Interviewer: The target is a CARD domain-containing protein from Eleutherodactylus coqui: MISYCFLFIFTEKMQDLASATQRLSLREVSCGLSQHHSNHFLDIHLGDLTRLITMVAPVLDDLLPQKLISHEQYHNVHKEKSTEKQMRALYDCTSCLRDVDKDKVIKALRRHNPSSRIWELDSL

The starting antibody Fv, numbered sequentially along each chain, is: VH: QVHLQQSGAELLRPGTSVKMSCKASGYTFSDYKLGWTKQRPGHGLEWIGDILSRFDFINYNEKFKGKATLTADKSSSTAYMQFSSLTSEDSAIYYCARSINLYGDKRKKEYWGQGTSVTVSS VL: DIILTQDELSNPVTSGESVSISCRSSKSLEGFLNLIRFNWFLQRPGQSPQLLIYLASNRASGVSDRFSGSGSGTDFTLEISRVKAEDVGVYYCQQLQDMQYTFGGGTKLEIK

Here is the predicted structure of the unmutated complex.
Amino acid sequence: MISYCFLFIFTEKMQDLASATQRLSLREVSCGLSQHHSNHFLDIHLGDLTRLITMVAPVLDDLLPQKLISHEQYHNVHKEKSTEKQMRALYDCTSCLRDVDKDKVIKALRRHNPSSRIWELDSL
Amino acid sequence: QVHLQQSGAELLRPGTSVKMSCKASGYTFSDYKLGWTKQRPGHGLEWIGDILSRFDFINYNEKFKGKATLTADKSSSTAYMQFSSLTSEDSAIYYCARSINLYGDKRKKEYWGQGTSVTVSS
Amino acid sequence: DIILTQDELSNPVTSGESVSISCRSSKSLEGFLNLIRFNWFLQRPGQSPQLLIYLASNRASGVSDRFSGSGSGTDFTLEISRVKAEDVGVYYCQQLQDMQYTFGGGTKLEIK
Repeated sequence: MISYCFLFIFTEKMQDLASATQRLSLREVSCGLSQHHSNHFLDIHLGDLTRLITMVAPVLDDLLPQKLISHEQYHNVHKEKSTEKQMRALYDCTSCLRDVDKDKVIKALRRHNPSSRIWELDSL
Repeated sequence: QVHLQQSGAELLRPGTSVKMSCKASGYTFSDYKLGWTKQRPGHGLEWIGDILSRFDFINYNEKFKGKATLTADKSSSTAYMQFSSLTSEDSAIYYCARSINLYGDKRKKEYWGQGTSVTVSS
Repeated sequence: DIILTQDELSNPVTSGESVSISCRSSKSLEGFLNLIRFNWFLQRPGQSPQLLIYLASNRASGVSDRFSGSGSGTDFTLEISRVKAEDVGVYYCQQLQDMQYTFGGGTKLEIK
């Protein structure tokens, strides 16, 4: 027999757990849970990348021929009005890539932003 | 166990070049920066450069640009350092070391090779 | 280049005493993203260097809690409590700013 009190408590705890899980794993939800044990540089340092990367357009020109982004994604990132928004949009396009393909995104970012202080984080 | 095994001692003439190796085992080679350090008697330690082979990132001490060349072979987990135009000032012990990866490594420890002794004499 | 200056210890240290080793930077080492990229190493006689302290104040794995690092800006200190025979060697500071890493000249620790 399930009492109204037990059912109410159970329902509330399930809602709290779902909300906390959703907030803690938003990135995992957008890409599917089975794909994510990655502590990739691109994922860990998104906040720093949005503040420190100043050249996104030439990165897109590297990624498109490699088929790492689509033509639609290229346009959607390129149309953003600030480099911060462009970098965030680029992350949204690339967050579901496998780690080996995220490595290519990092290489393109380094190539076109070689003096960025973000690269001081690659050691330690 | 993480281990860095360096190539053997070298005795060389001025004006020649040398290529030394550092073979890594016990970890995923491409995930960690591997650096090279020079130690001359009486001169302490001097950083030469490092390589992060996952992204093909290579950084040099400005003093060693054009002198040192860092490469890596991911398939053999081996890093290489080549010195050109050797002089007596290049006589030193050369160490390779695996850096900490702050964000993915629970054990915060550097691992150093045993060193390669290079002697340049005429 | 950022020059790190380490003073010599004036005398050998008595076993069981505490000792402070200083390192002074020619340029303020700013905390990039709240990280002060500054390390301490010990090189024991005949051995490769061993990392003791990273990010100015964090002990590396397996390093005794007798070692502690502190400092910011231009002045950094390594404290060694209850010095033991195994602590004999040369201590080096290292800075890692601007991807141009430099070491201090070293401070030799000897025991009476």

Designer: Every structure and effect here comes from a model's prediction of the interface, with nothing measured in a lab.

Interviewer: The first step is VH p.Arg54Tyr + p.Phe55Tyr with VL p.Phe32Trp. What do the original residues touch?

Designer: VH Arg54 forms salt bridges with target Asp99 and Asp103, VH Phe55 rests on Asp103 and Ile106, and VL Phe32 meets Leu52, Arg117, Glu120 and Leu121. The calculation strongly disfavors the step and finds no reliable placement. Lost charge pairing or crowding by larger rings could be responsible.

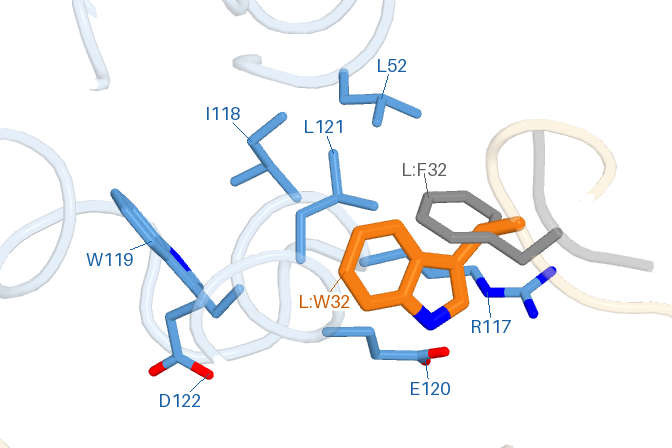
VL p.Phe32Trp overlaid on the earlier pose near target Leu52, Arg117 and Leu121, with the old side chain gray, the new orange and the target blue. In every panel, a dashed line is a polar contact in that particular model; the text follows the consensus of the predictions, so the two can differ.

Interviewer: What about VH p.Ser99Leu + p.Leu102Pro with VL p.Leu96Lys?

Designer: VH Ser99 has no lasting contact, while VH Leu102 lies against target Leu124 and VL Leu96 grazes it. By the model, this variant is more likely to bind, and it becomes the incumbent. VH Leu99 reaches target Ser123, VH Pro102 covers Asp122 through Leu124, and VL Lys96 hydrogen-bonds to Arg117 and the Leu124 backbone. Together they probably hold the target's C-terminal tail more fully.

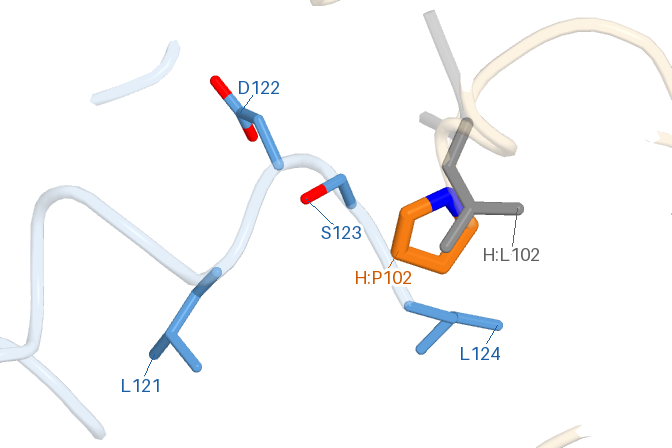
VH p.Leu102Pro beside target Leu121 through Leu124.

Interviewer: Next comes VH p.Asp31Asn with VL p.Arg37Tyr.

Designer: VH Asp31 makes no consistent contact. VL Arg37 pairs with target Glu120 and bonds to the tail's backbone, though it sits near the like-charged Arg117. Binding becomes far less likely in the model, with no dependable pose. Removing those polar bonds without replacement may hurt, but the VH mutation could also be responsible.

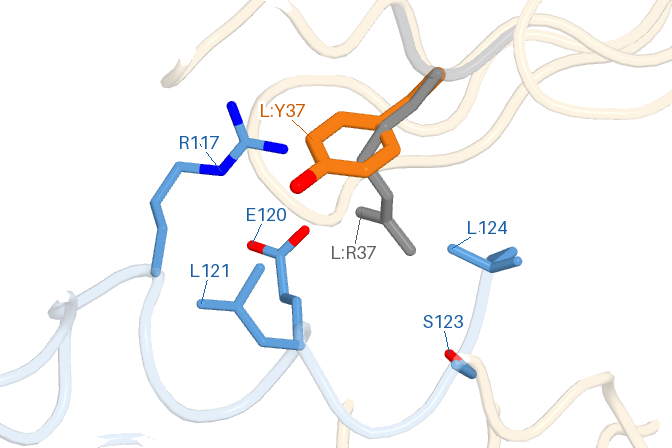
VL p.Arg37Tyr overlaid on the earlier pose near target Arg117, Glu120 and Ser123.

Interviewer: And VH p.Phe57His + p.Ile100Lys with VL p.Leu55Val?

Designer: VH Phe57 sits on target Ile106, Arg110 and Trp119. VH Ile100 and VL Leu55 both touch Leu124, the former also through a backbone hydrogen bond. The step is heavily disfavored, and the model cannot settle on a complex. More polar or smaller side chains probably weaken both nonpolar patches.

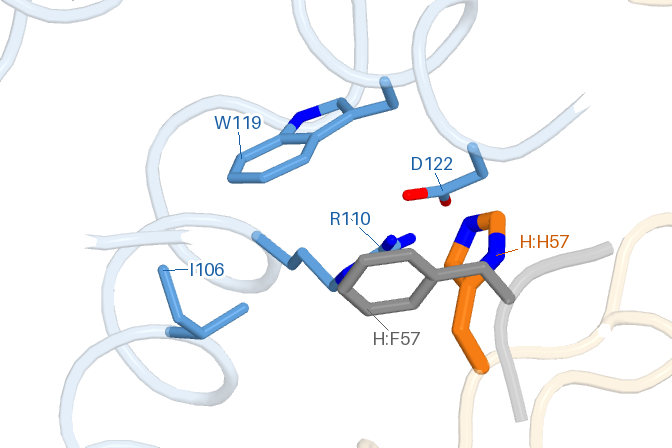
VH p.Phe57His with target Ile106, Arg110 and Trp119.

Interviewer: How does VH p.Gly104Leu with VL p.Arg37Tyr + p.Tyr101Arg fare?

Designer: VH Gly104 has no regular partner, while VL Arg37 and VL Tyr101 both bond to target Glu120. The calculation favors this combination, making it the incumbent. In a shifted pose, VL Tyr37 leans on target Leu124, VL Arg101 hydrogen-bonds to Ser123 and the Leu124 backbone, and VH Leu104 brushes Asn39 and Ile44. So VL Tyr37 is acceptable here, perhaps because the new arginine takes over bonding to the tail.

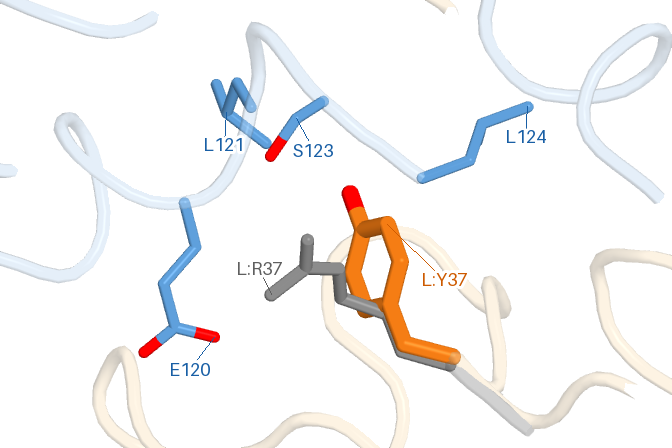
VL p.Arg37Tyr near target Glu120 and Leu124, with the old binder overlaid on the new pose.

Interviewer: Then VH p.Pro102Leu with VL p.Gly31Asp + p.Lys96Ala?

Designer: VH Pro102 lies along the tail, VL Gly31 has no stable contact, and VL Lys96 now bonds to target Glu120 and Ser123. The model makes this variant less likely to bind. VH Leu102 gains a backbone bond to target Asp122, but VL Ala96 only skims Leu124, and VL Asp31 finds no partner. VH Lys33 also switches its salt bridge from Asp122 to Glu120. Losing the VL lysine's hydrogen bonds is a plausible cost.

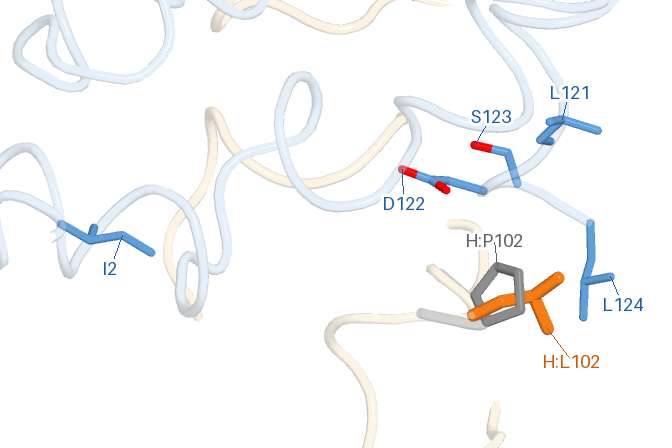
VH p.Pro102Leu with target Asp122, Ser123 and Leu124.

Interviewer: Suppose VH p.Pro102Leu and VL p.Lys96Ala come with VL p.Arg101Phe instead.

Designer: That also replaces the arginine bonded to target Ser123 and Leu124. It is strongly disfavored against the incumbent. VL Phe101 contacts Leu124 without hydrogen bonding, and VL Ala96 has no lasting contact. The steeper drop suggests that the tail needs hydrogen-bond donors as well as packing.

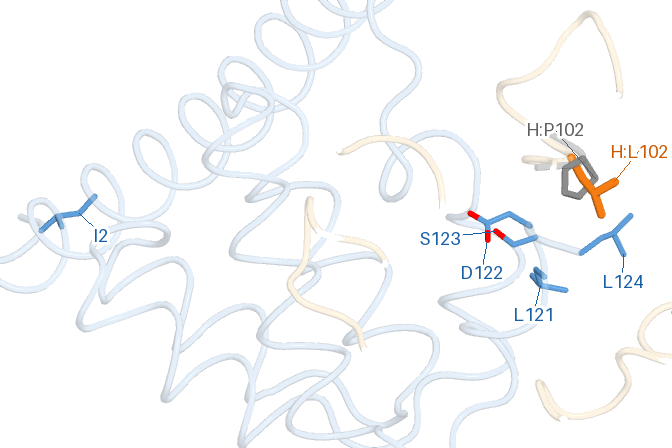
VH p.Pro102Leu beside target Leu121 through Leu124.

Interviewer: What happens with VH p.Ile100Asn and VL p.Arg101Asn?

Designer: Both old residues hydrogen-bond to the target Leu124 backbone, and the isoleucine also packs against that residue. The calculation disfavors the pair. The pose moves, leaving VH Asn100 just touching target Asp122 and VL Asn101 disengaged. Asparagine probably offers too little of isoleucine's nonpolar surface or arginine's reach.

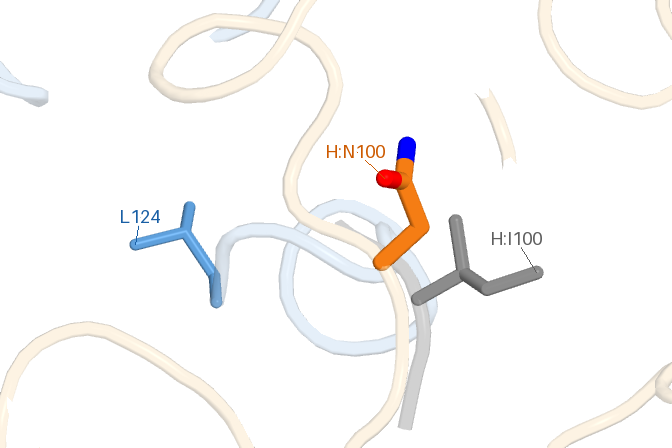
VH p.Ile100Asn beside target Leu124.

Interviewer: And VL p.Tyr54Asn + p.Leu55Lys + p.Ser57Thr?

Designer: Framework VL Tyr54 and neighboring VL Leu55 both meet target Leu124, while VL Ser57 has no settled contact. This design is much less likely to bind, by the model. VL Lys55 gains a salt bridge to target Asp122, but VL Asn54 and Thr57 find no partners, and VH Lys33 loses its own Asp122 bridge as the pose shifts. The new charge pair apparently cannot offset the disruption around Leu124.

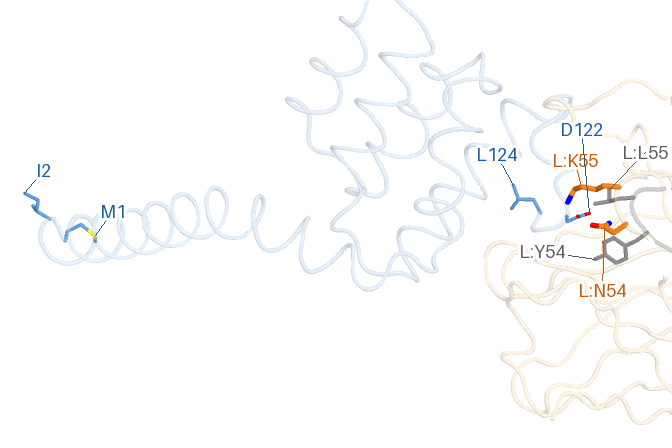
VL p.Leu55Lys + p.Tyr54Asn with target Asp122 and Leu124.

Interviewer: What of VL p.Leu35Lys + p.Gln100Pro?

Designer: Neither old residue consistently touches the target. The pair is favored by the calculation and gives a new incumbent. Neither replacement makes steady contact either, but the pose changes. VH Leu52 gains target Leu124, VH Arg54 gains Phe41, and VH Lys33 bonds to the Leu121 backbone, while salt bridges to Asp122 and Lys107 are lost. Altered loop shape may contribute, but the contacts don't explain the gain.

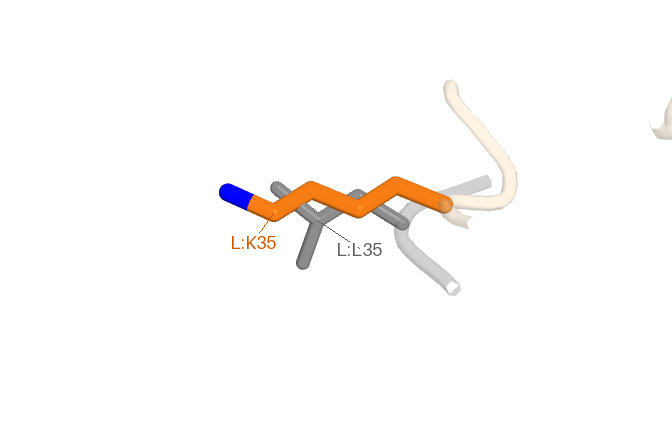
VL p.Leu35Lys, with the old binder overlaid on the new pose and no target residue near enough to draw.

Interviewer: Now VH p.Lys33Arg + p.Arg54Lys + p.Leu99Ala.

Designer: VH Lys33 bonds to the backbone of target Trp119 and Leu121, VH Arg54 engages Phe41 and Asp103, and VH Leu99 touches Asp122. The calculation comes out heavily against this step. In a shifted pose, VH Arg33 pairs with Asp122 but loses Leu121, VH Lys54 keeps only Asp103, and VH Ala99 hardly reaches Ser123. Side-chain shape seems to matter even when charge is conserved.

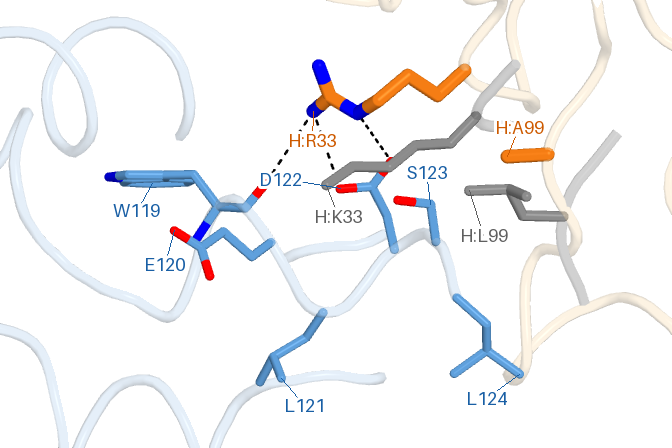
VH p.Lys33Arg + p.Leu99Ala along target Trp119 through Leu124.

Interviewer: How about VH p.Ile58Leu with VL p.Lys96Ala + p.Met99Leu?

Designer: The VH Ile58 backbone bonds to target Arg110, VL Lys96 now forms a salt bridge with Asp122, and VL Met99 rests on Glu120. Predicted binding becomes far less likely. VL Leu99 keeps its contact, but VH Leu58 and VL Ala96 lose their polar bonds. Leaving target Asp122 without that lysine is a likely contributor.

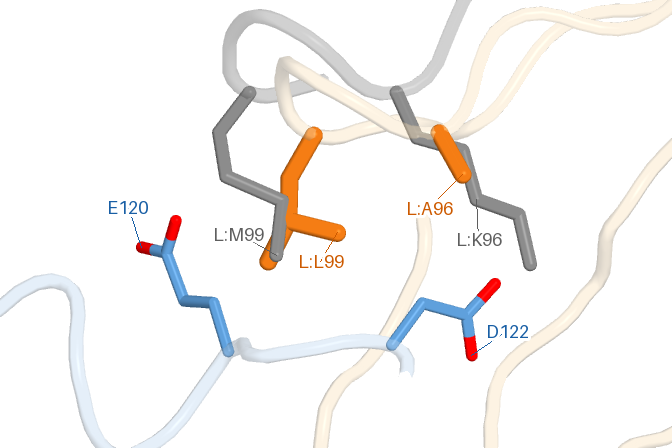
VL p.Lys96Ala + p.Met99Leu with target Glu120 and Asp122.

Interviewer: And VH p.Phe57Tyr + p.Pro102Glu + p.Tyr103Asp?

Designer: VH Phe57 spans target Ile106, Arg110, Trp119 and Leu124. VH Pro102 now only brushes Ser123, and VH Tyr103 covers Ile44, His45 and Ser123. This set is strongly disfavored. VH Tyr57 loses Ile106, and VH Asp103 hydrogen-bonds to His45 and Ser123 but gives up Ile44. VH Glu102 lands near target Asp122, so charge repulsion probably compounds the lost packing.

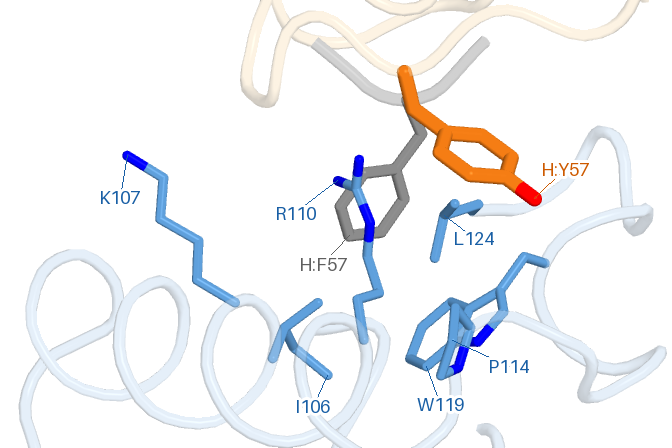
VH p.Phe57Tyr among target Ile106, Arg110, Trp119 and Leu124.

Interviewer: What does VH p.Lys33Arg with VL p.Lys96Ala + p.Asp98Gln do?

Designer: The two lysines hold the tail as before, and VL Asp98 pairs with target Arg117. The model rates the variant much less likely to bind. The pose moves and both VL salt bridges vanish. VH Arg33 pairs with target Asp122 but approaches the positive Arg110, so the overall charge match probably worsens.

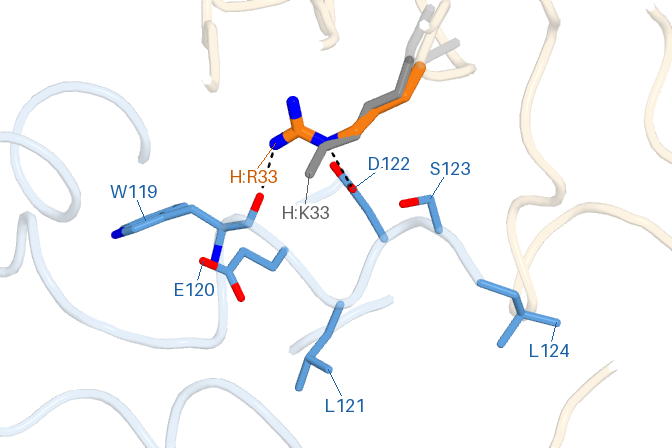
VH p.Lys33Arg beside target Trp119 through Leu124.

Interviewer: And VH p.Asp31Asn + p.Phe55Pro + p.Phe57Tyr?

Designer: VH Asp31 grazes target Phe41 and Leu124, VH Phe55 covers Phe41, Asp103, Ile106 and Lys107, and VH Phe57 adjoins it on Ile106. The step is sharply disfavored, with no trustworthy pose. Proline removes a broad aromatic surface and may distort the loop, though the other mutations could share the blame.

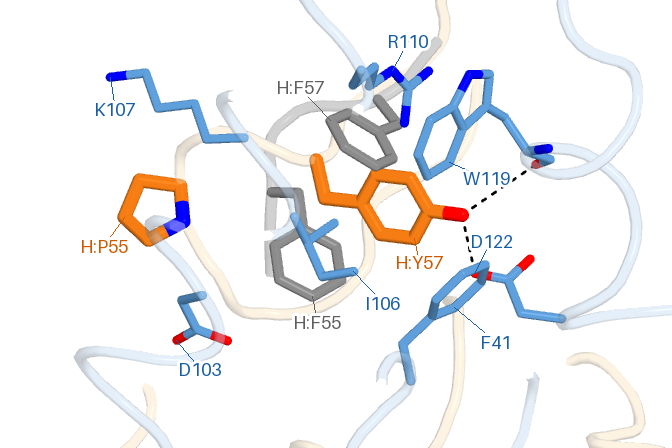
VH p.Phe57Tyr + p.Phe55Pro with target Phe41, Ile106 and Trp119.

Interviewer: Which design stands best overall?

Designer: The incumbent, carrying VH p.Ser99Leu + p.Leu102Pro + p.Gly104Leu and VL p.Leu35Lys + p.Arg37Tyr + p.Leu96Lys + p.Gln100Pro + p.Tyr101Arg. The model places it confidently and finds it far more likely to bind than the start.

Its sequence is: VH: QVHLQQSGAELLRPGTSVKMSCKASGYTFSDYKLGWTKQRPGHGLEWIGDILSRFDFINYNEKFKGKATLTADKSSSTAYMQFSSLTSEDSAIYYCARLINPYLDKRKKEYWGQGTSVTVSS VL: DIILTQDELSNPVTSGESVSISCRSSKSLEGFLNKIYFNWFLQRPGQSPQLLIYLASNRASGVSDRFSGSGSGTDFTLEISRVKAEDVGVYYCQQKQDMPRTFGGGTKLEIK

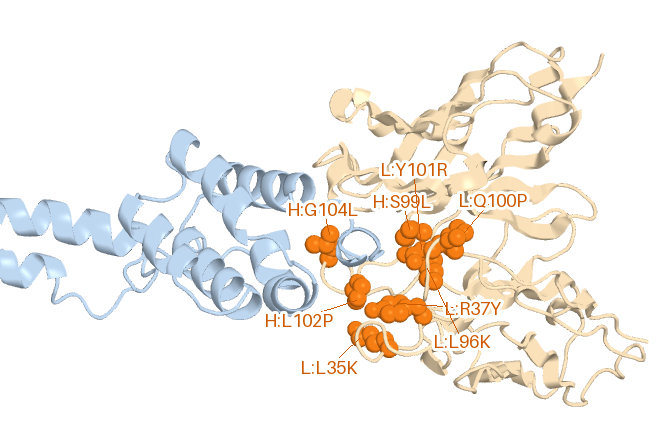
The whole final complex, with the target pale blue, the binder pale orange and side chains that differ from the start as orange spheres.

Interviewer: What does this target want from a binder?

Designer: Mutations always came in groups, so individual preferences are inferences. The predictions favor long, positive hydrogen-bond donors along the target's Trp119 to Leu124 tail: lysines at VH 33 and VL 96, and arginine at VL 101. They also favor nonpolar packing around the tail, as from VH Leu52 and Leu99.

On the target's helices, the favored designs keep VH Phe55 and Phe57 over Ile106 and its neighbors, VH Tyr103 on Ile44 and His45, and VL Phe32 and Leu33 on target Leu52 and nearby Leu121. Complementary charges complete the interface, with VH Arg54 facing target Asp103 and VL Asp98 facing Arg117.

The predictions argue against more acid near target Asp122, against shortening the tail's positive partners, and against trading aromatic or nonpolar contacts for polar ones, even when a new salt bridge appears.